Client: The target is levodione reductase from Micrococcales: MDDFSPIHEVSDETLERVFNVNVFGLIKLTRAVVPFMIEHGHGSIVNIASEAALRGSSAGLAYTASKNAVVGVTKNTAYMYEQHNIRVNAVAPGGTLTGMRPGKVSAFGQTRLDEHVADAPLALPEALAASITFLLSRDGININGAVLPSDGGESVY

The starting minibinder is: SSEEALEALRELLDYIRERLREQGLLKSGFVIVQIYSEFYDYVRDDPEAVAELDEEVEEFREDLLR

Consultant: Every structure and binding change here is a computational prediction rather than an observation.

Client: What is the net effect on binding when the starting design takes p.Leu20Tyr and p.Asp41Asn?

Consultant: A large predicted loss, so the start remains the baseline. In the binder's first helix, Leu20 rests against target Thr133, whereas tyrosine meets Leu136 instead. In the second helix, Asn41 keeps aspartate's hydrogen bond to the backbone of target Met1. The bulky ring may fit poorly, but neither substitution is tested alone.

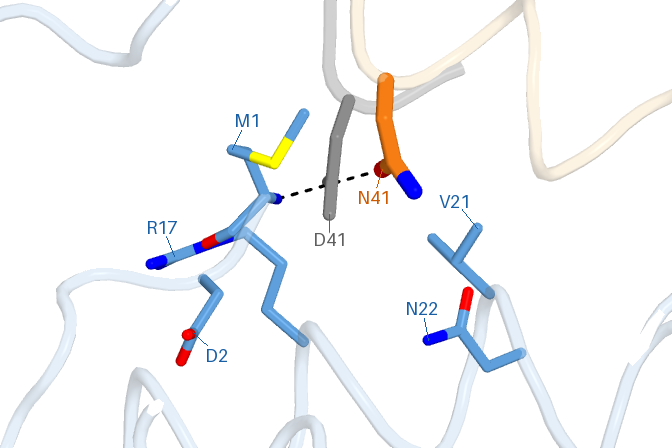
The p.Asp41Asn site near target Met1, Asp2 and Arg17, with the old side chain gray, the new one orange and target residues blue. Each close-up shows one of several predicted models, with close polar atoms joined by dashes; the text follows the consensus of the predictions, so the two can differ.

Client: Quick question: do p.Gln34Asn and p.Glu38Leu make it bind better?

Consultant: Yes, predicted binding goes up, and this variant becomes the baseline. On the binder's strand, the shorter Asn34 keeps hydrogen bonds to target Thr30 and Val46 and adds one to Asn47, giving up those to the Leu26 and Ile48 backbones. In the second helix, Leu38 trades a salt bridge with target Lys67 for nonpolar contact with Leu97, still touching Ile48. Binder Ser37 now hydrogen-bonds to that lysine, which may compensate. Either substitution could be responsible.

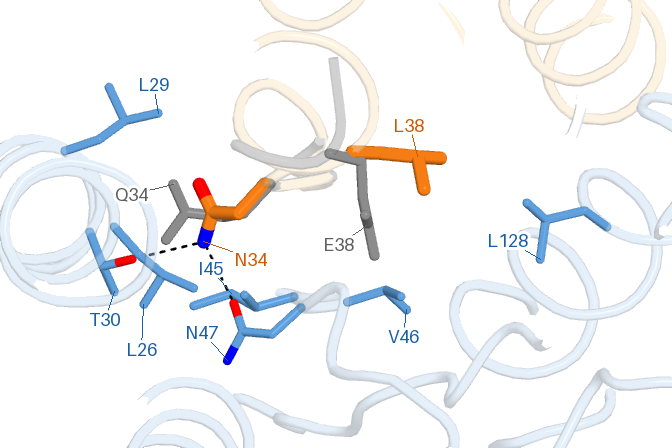
The p.Gln34Asn and p.Glu38Leu variant, with target Leu26, Thr30, Val46 and Asn47.

Client: What is your best estimate: does p.Ala8Val strengthen, weaken or preserve binding?

Consultant: It strengthens binding, by this estimate, and joins the baseline. In the first helix, alanine only grazes target Leu97 and Pro125, and valine similarly skims Thr98 and Pro125. A little more nonpolar bulk may fill space there, though such light contacts hardly explain the gain.

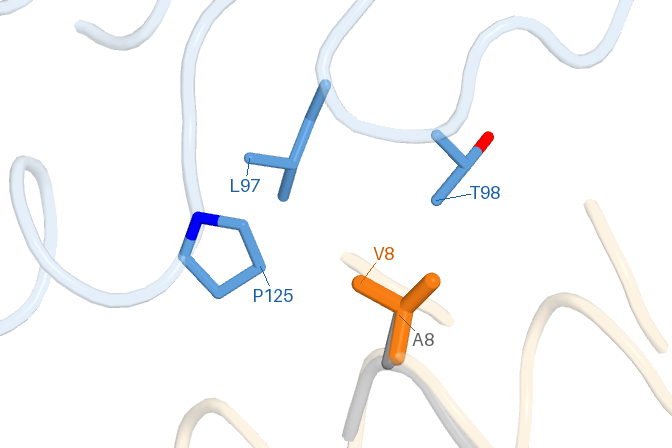
The p.Ala8Val site with target Leu97, Thr98 and Pro125.

Client: Suppose someone swaps in p.Ile32Gln. Is that an upgrade?

Consultant: No, the prediction is more of a wash, so Ile32 stays. This strand residue lies against target Met37 and Ile45, while glutamine touches Val33 instead. Both keep backbone hydrogen bonds to target Ser44 and Val46, suggesting that strand pairing matters more here than the side chain.

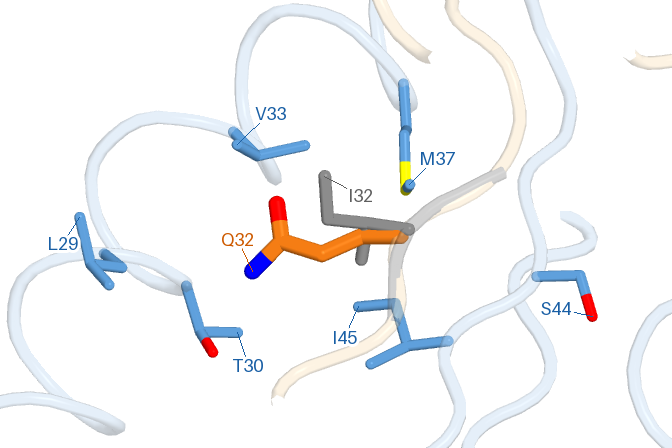
The p.Ile32Gln site with target Val33, Met37, Ser44 and Ile45.

Client: What is the net effect of p.Asp41Glu?

Consultant: No net effect is predicted, and the baseline stands. The longer acid reaches target Arg17 to form a salt bridge, but loses the hydrogen bond to the Met1 backbone. The two changes plausibly cancel.

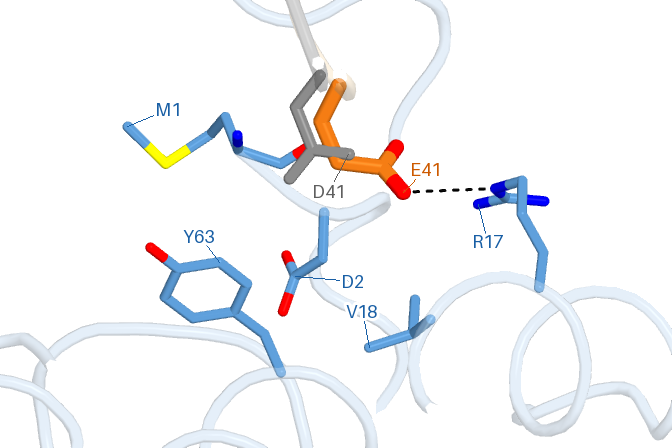
The p.Asp41Glu site with target Met1, Asp2 and Arg17.

Client: Does p.Phe30Tyr improve binding?

Consultant: No, modelled binding stays about the same, and it is not adopted. In the loop before the binder's strand, phenylalanine leans on target His40 and His42, and tyrosine on His42 and Gly43. The backbone bond to target Ser44 persists, and the added hydroxyl finds no evident partner.

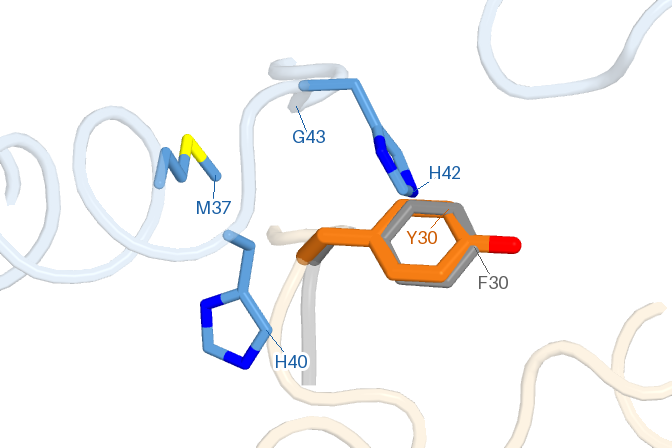
The p.Phe30Tyr site with target His40, His42 and Gly43.

Client: Would you expect p.Tyr15Arg with p.Arg61Asp to strengthen, weaken or preserve binding?

Consultant: I expect them to preserve it, leaving the baseline unchanged. In the first helix, Arg15 loses tyrosine's contact with target Pro125 and stays beside Glu126 without forming a salt bridge. In the third helix, Asp61 scarcely reaches target Leu29, which arginine lies against. Both positions may be peripheral.

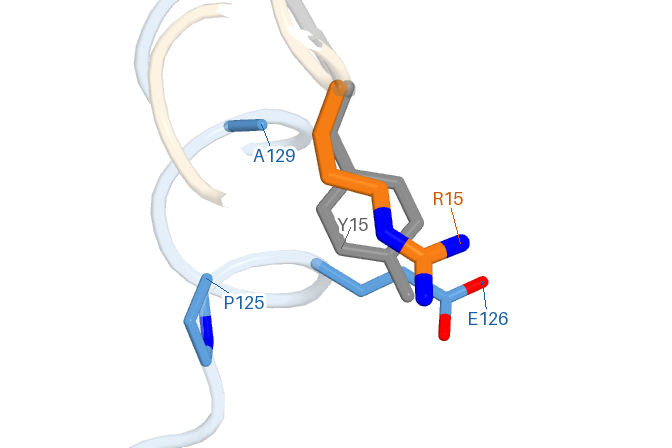
The p.Tyr15Arg site with target Pro125, Glu126 and Ala129.

Client: Suppose we put in p.Phe30Asp. An upgrade?

Consultant: Yes, a predicted upgrade, and the new baseline. Aspartate accepts a hydrogen bond from target His40 while keeping the His42 contact and the backbone bond to Ser44. Next door, binder Val31 gains contact with target Leu136. Removing the ring may let the loop settle, so the new bond need not be the cause.

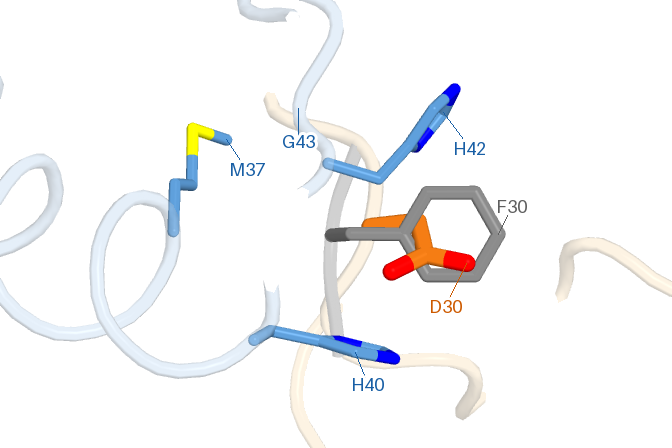
The p.Phe30Asp site with target Met37, His40, His42 and Gly43.

Client: What happens to binding overall with p.Phe39Gln?

Consultant: A net loss is predicted, so Phe39 stays. Its ring, in the second helix, sits against target Leu97, which glutamine hardly reaches. Binder Leu38 also loses target Ile48, and binder Asp30 its bond to His40. A polar amide is probably a poor cover for this hydrophobic patch.

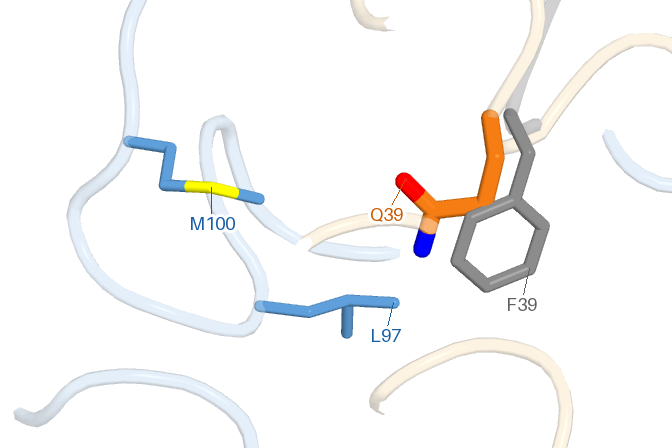
The p.Phe39Gln site with target Leu97 and Met100.

Client: Do p.Leu12Phe and p.Tyr42Leu make it bind better?

Consultant: No, it is predicted to bind far worse, and both are dropped. In the first helix, Phe12 keeps leucine's contacts with target Pro125, Leu128 and Ala129 and adds Ile132, but binder Glu11 comes off Pro125. In the second helix, Leu42 keeps target Met100 and adds Thr98. Added contacts need not mean a better fit: the ring may crowd a snug site, though the pairing leaves that uncertain.

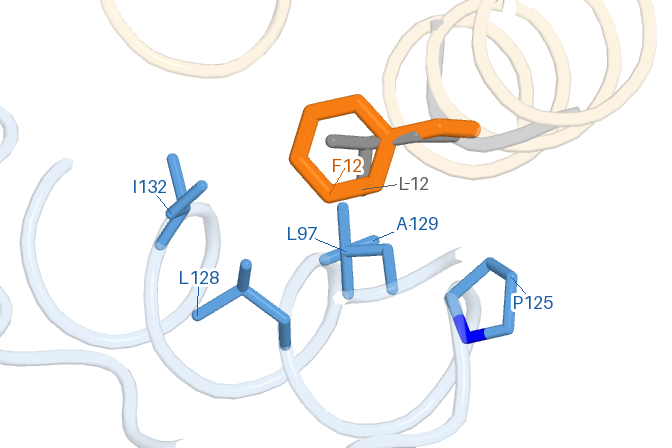
The p.Leu12Phe site with target Pro125, Leu128, Ala129 and Ile132.

Client: What is your estimate for p.Asp41Glu on the present baseline?

Consultant: It preserves binding, by this estimate, and is again left out. Here Asp41 hydrogen-bonds to the backbone of target Asp2. Glutamate exchanges that for the Arg17 salt bridge and still touches Met1, which looks like another even trade. Binder Asp30 also loses its bond to target His40.

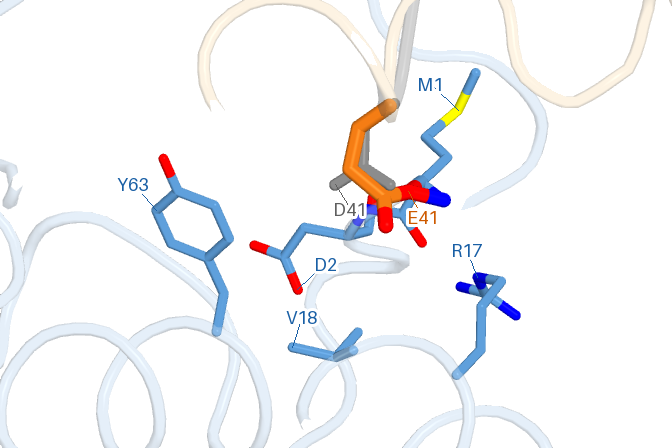
The p.Asp41Glu site with target Met1, Asp2, Arg17 and Tyr63.

Client: Would swapping in p.Asp30Ala be an upgrade?

Consultant: No, it computes as a wash, and Asp30 remains. Alanine gives up the hydrogen bond to target His40 and the contact with His42, keeping only the backbone bond to Ser44. That suggests aspartate's earlier gain owes more to losing the bulky ring than to bonding with histidine.

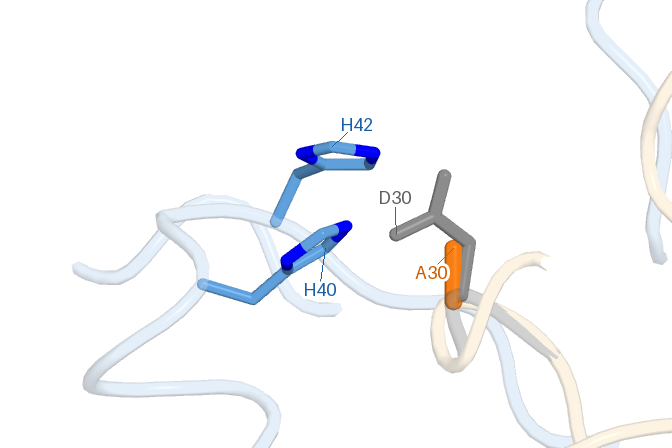
The p.Asp30Ala site with target His40 and His42.

Client: What is the net effect of p.Arg19Gln plus p.Tyr40His?

Consultant: A predicted loss, so the baseline holds. In the first helix, Gln19 keeps target Thr133 but loses arginine's contact with Ala130. In the second, His40 keeps target Val21 but loses tyrosine's contact with Arg17. Both replacements are shorter and probably cover less surface, though their effects cannot be separated.

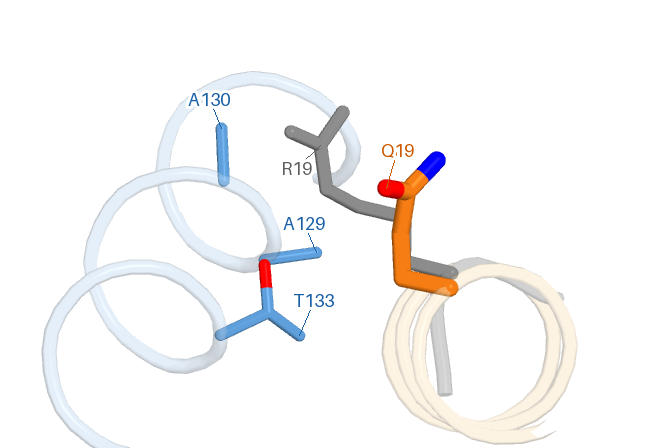
The p.Arg19Gln site with target Ala129, Ala130 and Thr133.

Client: Does p.Ser37Leu help it bind?

Consultant: No, predicted binding falls sharply, and serine is kept. Near the start of the second helix, Ser37 touches target Asn22 and hydrogen-bonds to Lys67. Leucine adds contact with target Val21 but cannot make that bond, and binder Tyr36 loses Val21. A large nonpolar group likely crowds this polar spot and deprives the lysine of a partner.

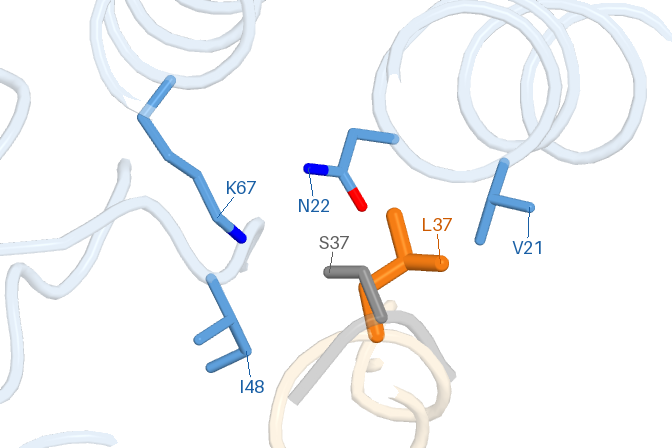
The p.Ser37Leu site with target Val21, Asn22, Ile48 and Lys67.

Client: By your estimate, does p.Arg44His strengthen, weaken or preserve binding?

Consultant: It preserves predicted binding and is not carried forward. In the loop after the second helix, Arg44 sits close to the like-charged target Arg17. Histidine touches target Met1 instead, but binder Asp41 loses its bond to the Asp2 backbone. Any relief from repulsion seems small or offset.

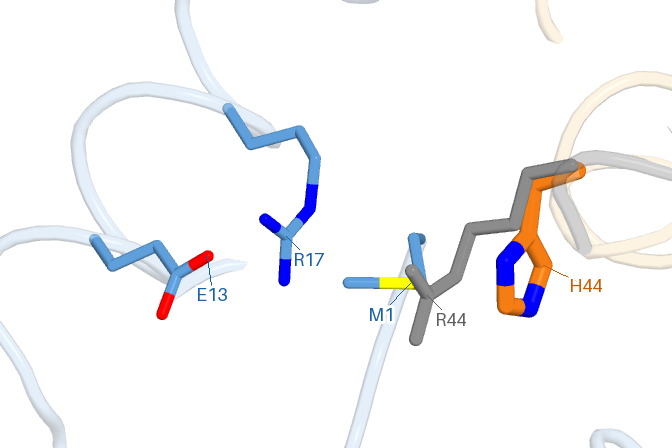
The p.Arg44His site with target Met1, Glu13 and Arg17.

Client: Suppose someone tries p.Ile35Tyr. Is that an upgrade?

Consultant: No, a large predicted downgrade, so Ile35 stays. In the short link between strand and second helix, it nestles against target Ile48, which tyrosine only brushes. Farther off, binder Val8 loses target Thr98 and binder Leu20 loses Leu136. The ring may not fit where the compact isoleucine does, shifting the wider interface.

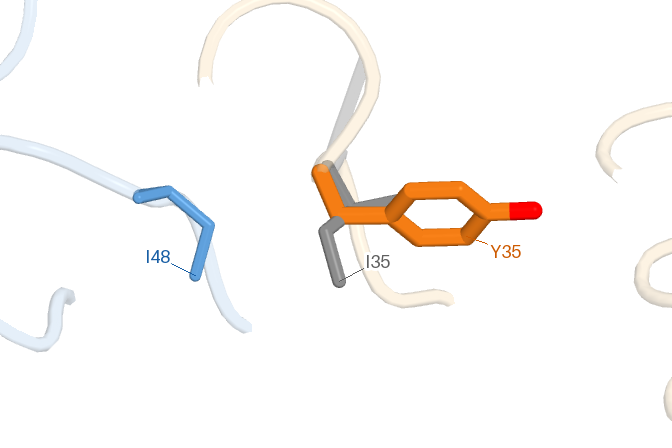
The p.Ile35Tyr site with target Ile48.

Client: What is the net effect of p.Tyr15Ser?

Consultant: None is predicted, and the baseline keeps tyrosine. The ring lies against target Glu126, whereas serine makes only glancing contact with Glu126 and Ala129. Binder Arg19 picks up target Ala129. Together with the arginine variant, this suggests the ring contributes little.

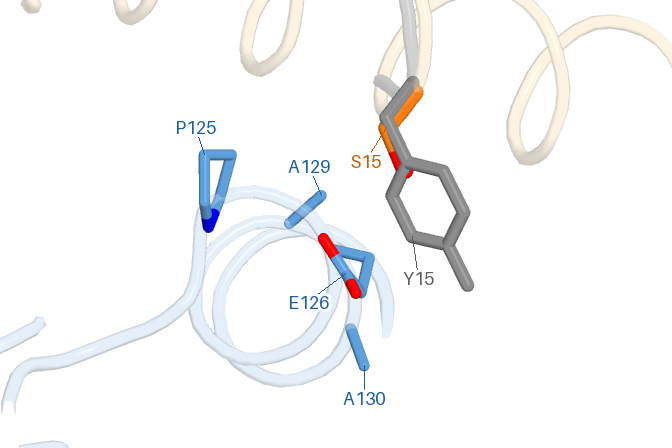
The p.Tyr15Ser site with target Pro125, Glu126 and Ala129.

Client: Do p.Asp41Glu and p.Tyr42Asp together improve binding?

Consultant: No, computed binding stays about level, and neither is kept. Glu41 forms the salt bridge with target Arg17 and hydrogen-bonds to the backbone of Met1 instead of Asp2. Asp42 still touches target Met100, although binder Ile16, Leu20 and Val33 lose some hydrophobic contact. Position 42 seems not to need a ring, which casts more suspicion on p.Leu12Phe in the earlier pair.

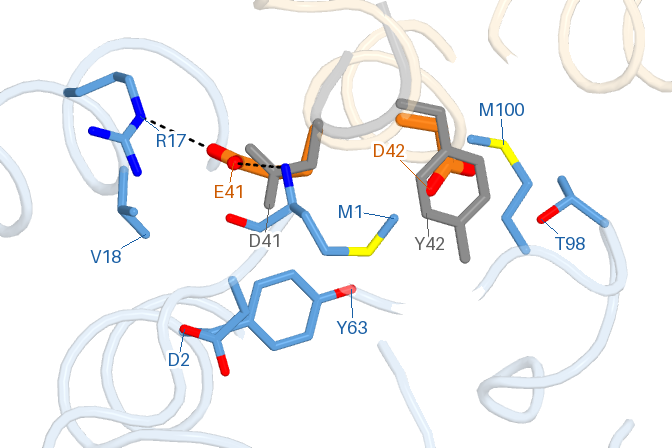
The p.Asp41Glu and p.Tyr42Asp sites with target Met1, Arg17, Thr98 and Met100.

Client: What do you estimate for p.Ser2Ala with p.Arg44His?

Consultant: They preserve binding, by this estimate, so the baseline stands. At the start of the first helix, neither serine nor alanine contacts the target consistently. His44 again leaves target Arg17 for Met1, with no more apparent benefit than it brings alone.

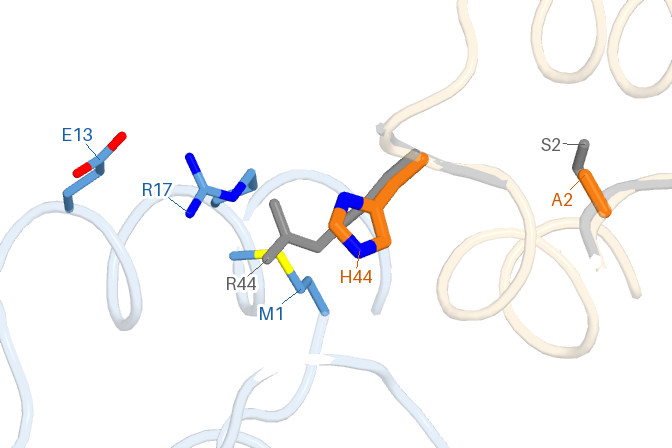
The p.Arg44His site in the variant also carrying p.Ser2Ala, with target Met1, Glu13 and Arg17.

Client: Which design comes out best overall?

Consultant: The one carrying p.Ala8Val, p.Phe30Asp, p.Gln34Asn and p.Glu38Leu. It is predicted to bind far better than the start, with a confidently modelled interface.

Its sequence is: SSEEALEVLRELLDYIRERLREQGLLKSGDVIVNIYSLFYDYVRDDPEAVAELDEEVEEFREDLLR

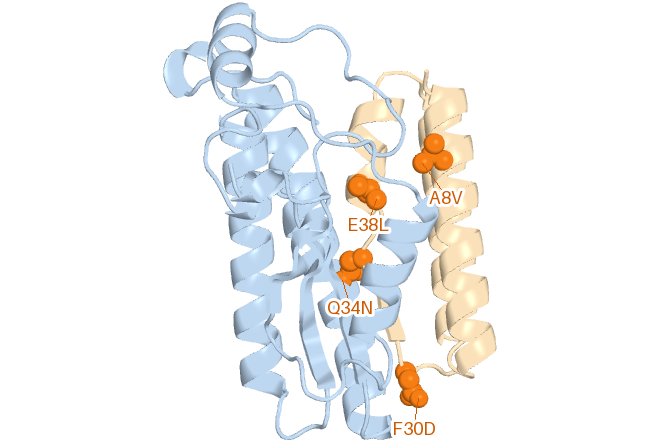
The final complex, with the target pale blue, the binder pale orange and side chains that differ from the start as orange spheres.

Client: So what does this target want from a binder?

Consultant: The predictions favor a central strand paired with target Ser44 and Val46, flanked by closely fitting side chains. On the first helix, binder Leu12, Ile16 and Leu20 form a hydrophobic face against the target's stretch from Pro125 to Leu136, and position 8 prefers valine to alanine. Past the strand, the predictions favor compact, nonpolar Ile35 against target Ile48, small, polar Ser37 for Lys67, and hydrophobic Phe39 against Leu97. Binder Asn34 and Leu38 are favored as a pair, and position 30 does best with a small residue.

Binder positions 15, 32, 41, 42 and 44 appear more forgiving, and a salt bridge to target Arg17 brings no predicted gain. The predictions argue against a ring at 35, leucine at 37 and glutamine at 39. Rings at 12 or 20 and shorter side chains at 19 or 40 also look risky, though that evidence comes only from paired substitutions.